The target is a glutaredoxin family protein from Gammaproteobacteria.

Target sequence: MLPESHDRSRICVYTRPGCHLCELLIDELLPLIRGRLDLEVLNIDTRPDWTEKYGMRIPVVEYAGQTLCQYHLDAAAIRSVLRNLPGSQARRNVYTSPRL

Starting antibody Fv, numbered sequentially along each chain: VH: QVQLVQSGSEVKKPGASVKVSCKASGYTDEPVEYSWVRQAPGQGLEWMGWIIVLYGITKYGNNLQGRVTVTTDTSTATAYMEVRSLTSDDTAVYYCARDWDGIVGSKDLVWGQGTLVTVSS VL: DVVMTQSPLSLPVTLGQPASISCRSSQSLLDFFGTKRLNWFQQRPGQSPRRLIYKASNLVSGVPDRFSGSGSGTTFTLKISRVEAEDVGIYYCMQDQFLTYTFGQGTKVEIK

Predicted complex (target, then binder):
Amino acid sequence: MLPESHDRSRICVYTRPGCHLCELLIDELLPLIRGRLDLEVLNIDTRPDWTEKYGMRIPVVEYAGQTLCQYHLDAAAIRSVLRNLPGSQARRNVYTSPRL
Amino acid sequence: QVQLVQSGSEVKKPGASVKVSCKASGYTDEPVEYSWVRQAPGQGLEWMGWIIVLYGITKYGNNLQGRVTVTTDTSTATAYMEVRSLTSDDTAVYYCARDWDGIVGSKDLVWGQGTLVTVSS
Amino acid sequence: DVVMTQSPLSLPVTLGQPASISCRSSQSLLDFFGTKRLNWFQQRPGQSPRRLIYKASNLVSGVPDRFSGSGSGTTFTLKISRVEAEDVGIYYCMQDQFLTYTFGQGTKVEIK
């Protein structure tokens, strides 16, 4: 599955299997976005263009086509995205099963 | 090609500390992880902890978390592992091993030659 | 804590014959991608360990193709299709799924 660069319902993390730094970042990210955004974890080795673009940069967090942070989670950047979500300013979106 | 050379064997008394060094050659700028593994005489391998060099982030095994510290010195390309409050149960060969954080599976894991630490009363 | 259990712990083999080592994890070793986070290591007498297999079935470069790995979820197998004299040593499985490493007890392979 290719992420759509302007999808505002999900946040993407570019990773690789076995990346401890990636796993640590995802563990920090999940509590912040649970119930607000769907998480998509992407394996850069499934596509040569991702391997080339991200190979020495992982983990990379992207939202709506923009890099929010890499290597370490920037919680302020994540909270800024959450505050500005379309159609959810005073309400929460609940995502129960994003992979259906 | 990366090679790991560890410091020499040590004899320690119970209650002392030991610090083992692991010097890398062929070190790169890429994110690097060091792991420390020990092996008591006639026993299996026991993972002690890892460190992600670029960020100083560490994780330790549950049985040793309070007594073990791993560190790095990037200016000398050296990783260190210290065990405090030694007992005879800490007698072992201590290995360092190097891997690529986030690029697992395409590169060989590199091991040091091992350092024998003997704790005797 | 994850427990890794190997069997057998001692494996006498005849040169040229197949050998098989089993490893069981107390928890599933599938990661977020469905990758099987299981490794096999060989330790020859007097030497540092070396990795033979990663991701349950992938051979490390330079490892002879007589070695193979298989398995799923919690149960994994290392096979040597034809044992050679240089294969003597202790074999360990290791999980790397939970930001930690856990080794099995080891299987000592000897020529009988």

All structures and binding effects here are predicted by a model, and none is measured.

Owing to heavy Y55->F, the complex is predicted to strengthen. This CDR-H2 residue packs against target L21, Y71 and H72 both before and after the swap. The tyrosine hydroxyl has no hydrogen bond to the target, so removing it probably spares the cost of burying an unpaired polar group while preserving the ring. This variant becomes the baseline.

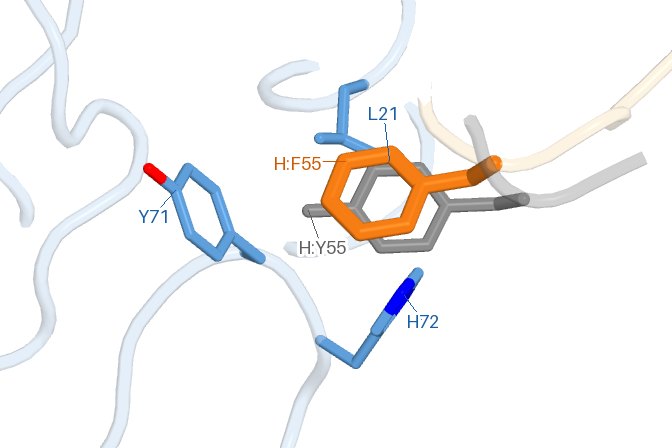
Heavy Y55->F beside target L21, Y71 and H72, with the old side chain gray, the new one orange and target residues blue. Dashes in these pictures mark polar contacts in a single prediction; the discussion ignores those that don't recur across predictions.

Heavy V104->G + light F32->Y — predicted call: about the same. In CDR-H3, V104 only grazes target G18, and glycine makes similarly faint contact with target R16, G18 and C19. In CDR-L1, the ring at light 32 moves from target I26 to V41. One hydrophobic contact seems to replace another, although the two swaps could also be offsetting each other. The baseline stays.

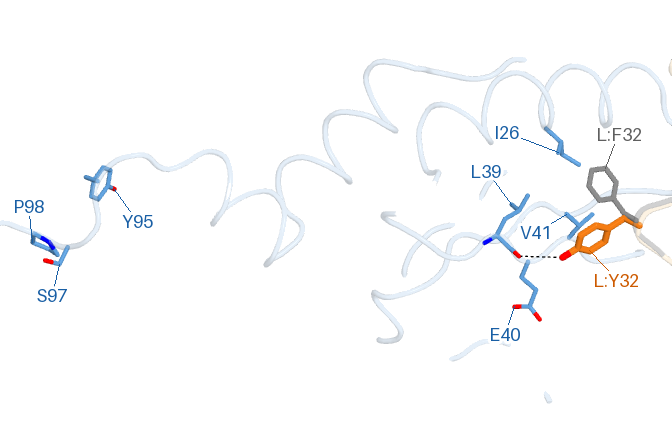
Light F32->Y with nearby target residues, including I26, V41 and Y95.

From what the model says, heavy E33->S + heavy G102->Y + light L99->N likely diminishes binding severely. The variant cannot be placed reliably, so only the old contacts offer clues. Heavy E33 in CDR-H1 hydrogen-bonds to target H20, and light L99 in CDR-L3 rests on the helical target residues H20, E23 and L24. Serine may be too short for the first job and asparagine too polar for the second. Tyrosine also adds bulk where heavy G102 brushes target R16. Any of these could be responsible, and none is kept.

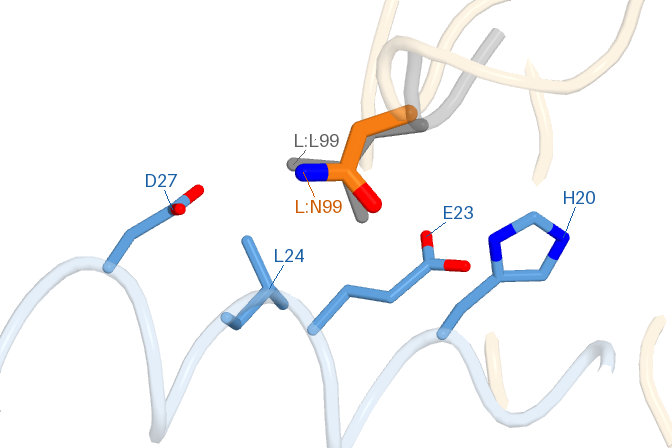
Light L99->N facing target H20, E23, L24 and D27.

With heavy F55->A + heavy I103->L + light R37->Y, the modelled complex weakens greatly. No dependable pose emerges. Alanine removes the ring lying against target L21, Y71 and H72, while tyrosine removes the charge that light R37, in CDR-L1, pairs with target E23. Heavy I103 has only marginal contact with target R16, making that conservative swap the least likely cause. The baseline is unchanged.

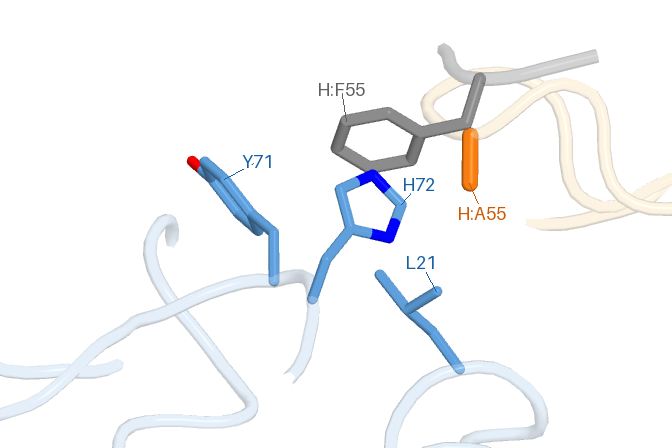
Heavy F55->A near target L21, Y71 and H72, with the variant laid onto the earlier pose.

Heavy F55->A + light Y101->I — predicted call: far worse. The binding geometry is again uncertain. Two aromatic contacts are at stake, heavy F55 on target L21, Y71 and H72, and light Y101 of CDR-L3 on target H20. Both variants carrying heavy A55 fare very poorly, which suggests a need for the ring, though neither tests that swap alone. This one is dropped too.

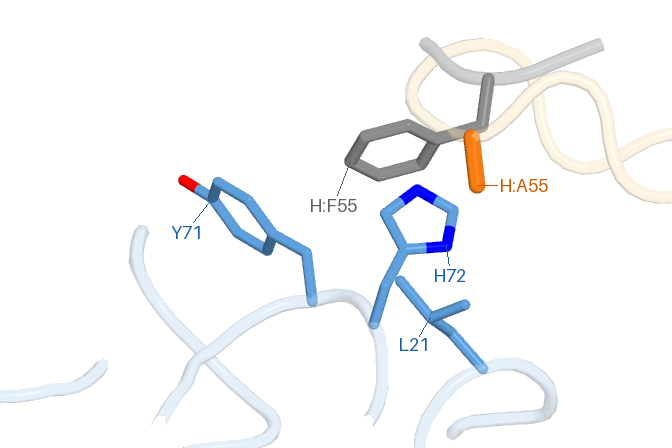
Heavy F55->A next to target L21, Y71 and H72.

According to the model, light F32->V + light F98->Y + light L99->P likely reduces binding sharply. There is no trustworthy pose to inspect. In the baseline, light F32 leans on target I26, light L99 covers target H20, E23 and L24, and light F98 has no consistent partner. Valine shortens the reach toward I26, and proline both removes the leucine side chain and may distort CDR-L3. Their shares of the loss are unknown, and the baseline stands.

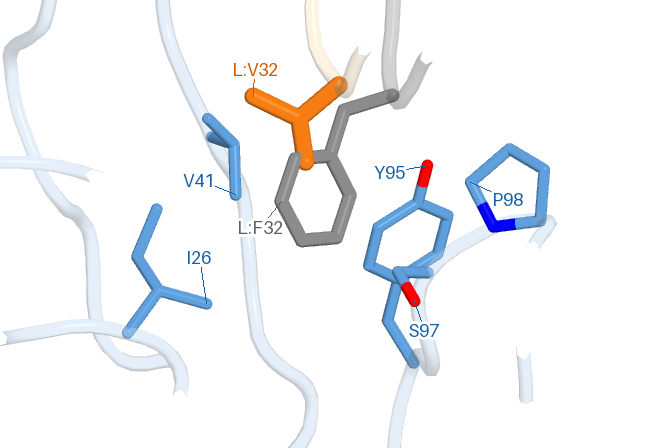
Light F32->V near target I26, V41 and Y95, with the variant laid onto the earlier pose.

After light F32->L, the complex is expected to hold about as well as before. Leucine packs against target I26 just as phenylalanine does. This contact apparently needs a sizeable hydrophobic side chain but not necessarily a ring. With nothing gained, the baseline keeps light F32.

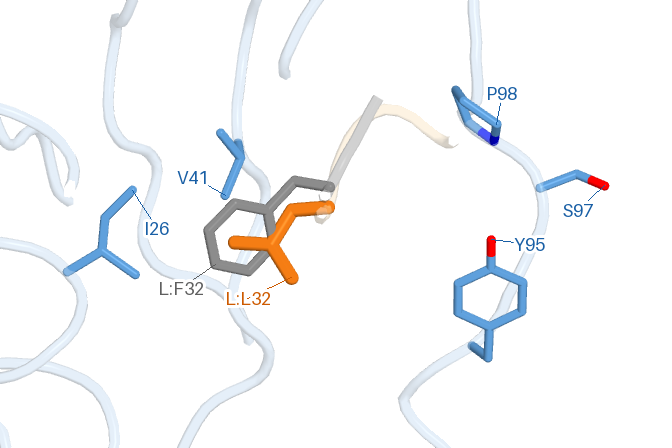
Light F32->L among target I26, V41, Y95, S97 and P98.

Light R37->K — predicted call: worse. Arginine forms a salt bridge with target E23, and with lysine the model no longer settles on a pose. The charge is the same, so the difference plausibly lies in arginine's longer reach and its flat guanidinium group, which can engage both oxygens of a carboxylate. Light R37 stays.

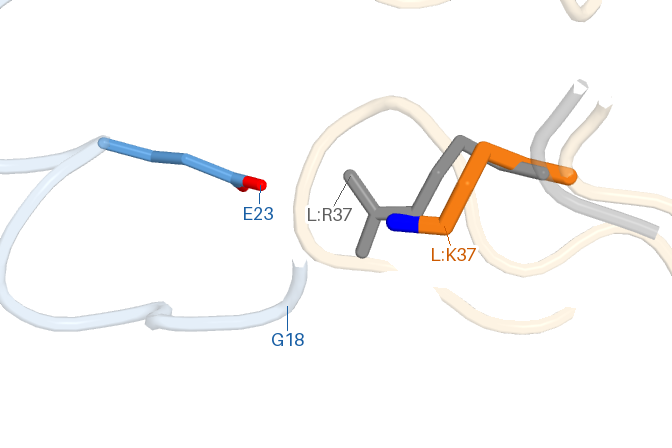
Light R37->K near target G18 and E23.

From what the model says, heavy L54->R + light Q97->G likely enhances binding. Heavy L54, in CDR-H2, has no stable contact, whereas arginine packs against target Y71 and hydrogen-bonds to it. This adds to the hold on a loop residue already met by heavy F55. In CDR-L3, glycine gives up the faint contact of light Q97 with target E23. The arginine is the more visible explanation, but the swaps are not tested separately. Both enter the baseline.

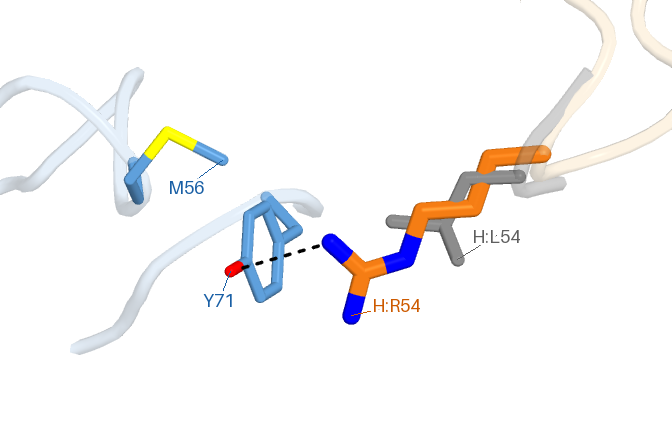
Heavy L54->R beside target M56 and Y71.

Owing to heavy V104->G, the predicted complex weakens. In the current baseline the valine packs against target R16 and C19, and glycine keeps no lasting contact. The same swap was part of a neutral pair earlier, when the valine only grazed the target. It probably costs more now because there is real packing to lose, though the earlier partner swap may have masked a loss. The valine is retained.

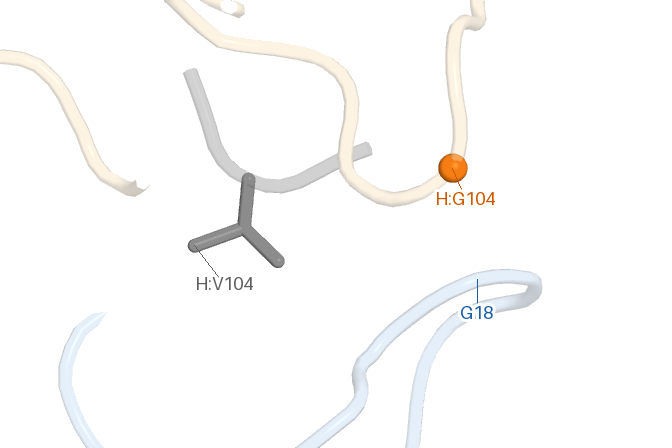
Heavy V104->G near target G18, with the old binder laid onto the new pose.

Light R37->K + light G97->R + light Y101->F — predicted call: worse. Lysine loses the salt bridge to target E23 and merely brushes target G18. The new arginine at light 97 comes only into glancing contact with E23 and does not replace the bridge. Light F101 still packs on target H20, as the tyrosine does. Since light R37->K is also unfavorable alone, it is the leading suspect. The baseline is unchanged.

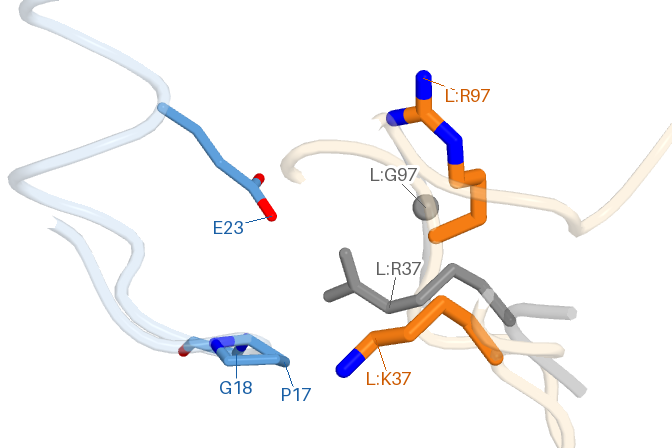
Light R37->K + light G97->R near target P17, G18 and E23.

By the model's account, light F33->S likely diminishes binding by a large margin. This CDR-L1 phenylalanine lies across target P17 and the strand residues V41, L42 and N43. A small, polar serine cannot cover that surface, and the variant has no reliable pose. As the only swap here, it is good evidence that light F33 is an anchor, and the phenylalanine stays.

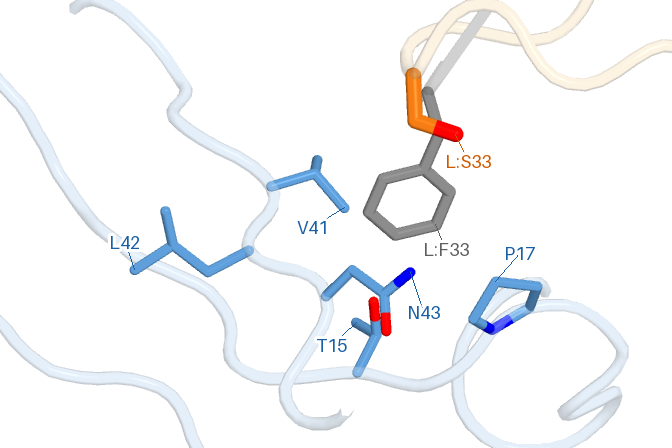
Light F33->S near target T15, P17, V41, L42 and N43, with the variant laid onto the earlier pose.

With heavy I103->Y + light F32->Y + light T35->Y, the complex is predicted to strengthen. Heavy Y103 packs along target R16, which isoleucine only skims. Light Y32 keeps the ring's current contacts with target I26, L30 and V41, adds target Y95 and hydrogen-bonds to target D27. Light Y35, in CDR-L1, reaches target P17 where threonine has no steady partner. Elsewhere, light F33 extends onto target T15 and R16, while heavy W50 loses a hydrogen bond to target H20.

Larger rings seem to fill out the interface, and the hydroxyl at light 32 finds a partner that it lacked in the earlier variant with this swap. No single tyrosine can take the credit, and all three join the baseline.

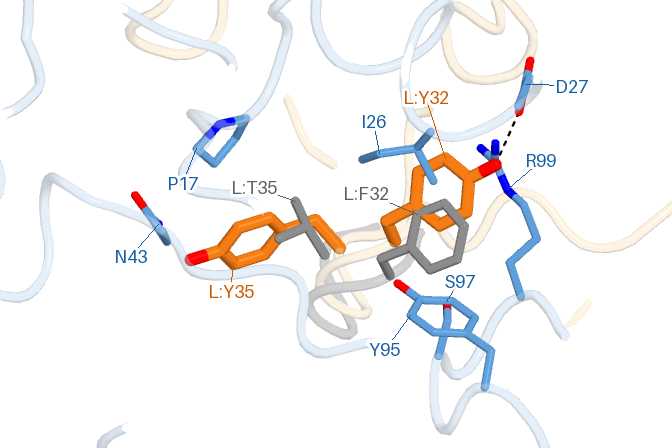
Light F32->Y + light T35->Y with target residues including P17, I26, D27, N43 and Y95.

Light Y32->T — predicted call: worse. Threonine retains only a light touch on target V41, losing the packing on target I26, L30 and Y95 and the bond to target D27. Light F33 also slips off target T15. Hydrogen bonds appear from heavy W50 to target H20 and from light Y35 to target N43, but they do not make up the difference. A hydroxyl on so short a side chain seems a poor substitute for one carried on a ring. Light Y32 stays.

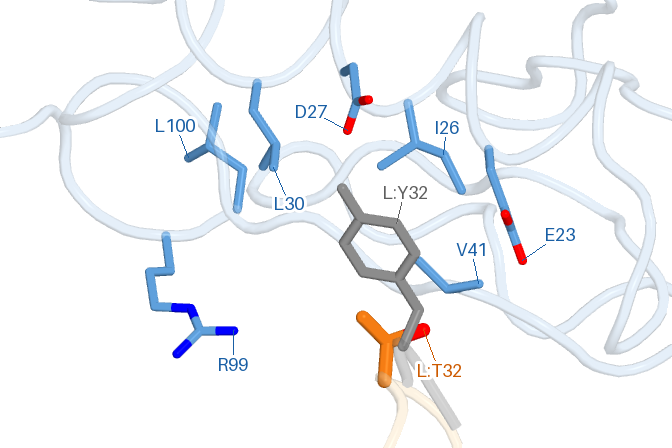
Light Y32->T with target residues including I26, D27, L30 and V41.

From what the model says, light Y35->I + light L99->S likely diminishes binding. Isoleucine preserves the packing on target P17. Serine trades leucine's coverage of target H20, E23 and L24 for hydrogen bonds to E23, including one through backbone. Heavy W50 regains its bond to target H20, but light Y32 loses target D27 and L30, and light F33 loses target T15. The helix seems better served by nonpolar packing than by these extra bonds, though the isoleucine may share the blame. Neither swap is kept.

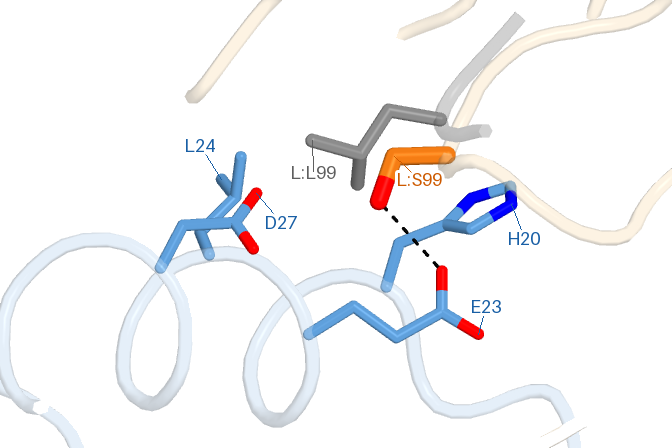
Light L99->S facing target H20, E23, L24 and D27.

Owing to heavy G102->P + heavy K107->D, the modelled complex weakens. Neither CDR-H3 position holds a steady contact before or after, so direct contacts do not explain the result. Light Y32 nevertheless loses target L30, and light F33 loses target T15 and R16. A stiffer backbone or the reversed charge may reshape the loop and shift the antibody. The baseline stays.

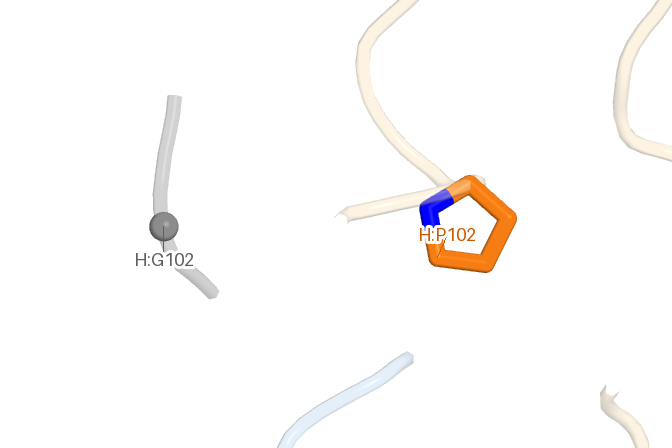
Heavy G102->P, with the old binder laid onto the new pose and no target residue close enough to draw.

The best design carries heavy L54->R + heavy Y55->F + heavy I103->Y + light F32->Y + light T35->Y + light Q97->G. It is predicted to bind far better than the start, with moderate confidence in the modelled interface.

Final sequence: VH: QVQLVQSGSEVKKPGASVKVSCKASGYTDEPVEYSWVRQAPGQGLEWMGWIIVRFGITKYGNNLQGRVTVTTDTSTATAYMEVRSLTSDDTAVYYCARDWDGYVGSKDLVWGQGTLVTVSS VL: DVVMTQSPLSLPVTLGQPASISCRSSQSLLDYFGYKRLNWFQQRPGQSPRRLIYKASNLVSGVPDRFSGSGSGTTFTLKISRVEAEDVGIYYCMQDGFLTYTFGQGTKVEIK

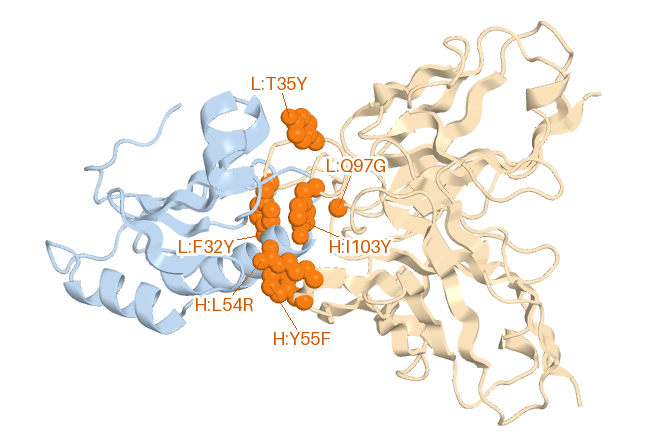
The whole final complex, with the target pale blue, the binder pale orange and side chains that differ from the start as orange spheres.

For this target, the predictions favor broad packing with well-placed polar groups. Light 33 calls for a large hydrophobic side chain such as phenylalanine over target P17 and the V41–N43 strand. Heavy 55 does better with phenylalanine than tyrosine against target L21, Y71 and H72, and the neighboring heavy R54 adds a bond to Y71. Light 32 needs bulk near target I26, with tyrosine also able to reach target D27. Tyrosines at heavy 103 and light 35 cover target R16 and P17, though their individual worth is unknown.

Target H20 is surrounded by heavy E33, W50 and I52 and light L99 and Y101. Every variant replacing light L99 scores lower, always alongside other swaps, so leucine is the safer choice. Arginine is preferred to lysine at light 37, although its bridge to target E23 is not among the final contacts. The final model also places light L30, G97 and F98 against the target's tail at P98 and R99, contacts that no swap tests alone.

The predictions argue against shrinking the packing residues at light 32, light 33 and heavy 104, and probably heavy 55. They also caution against trading hydrophobic coverage for short polar side chains, and against assuming that CDR-H3 positions without target contacts are free to change.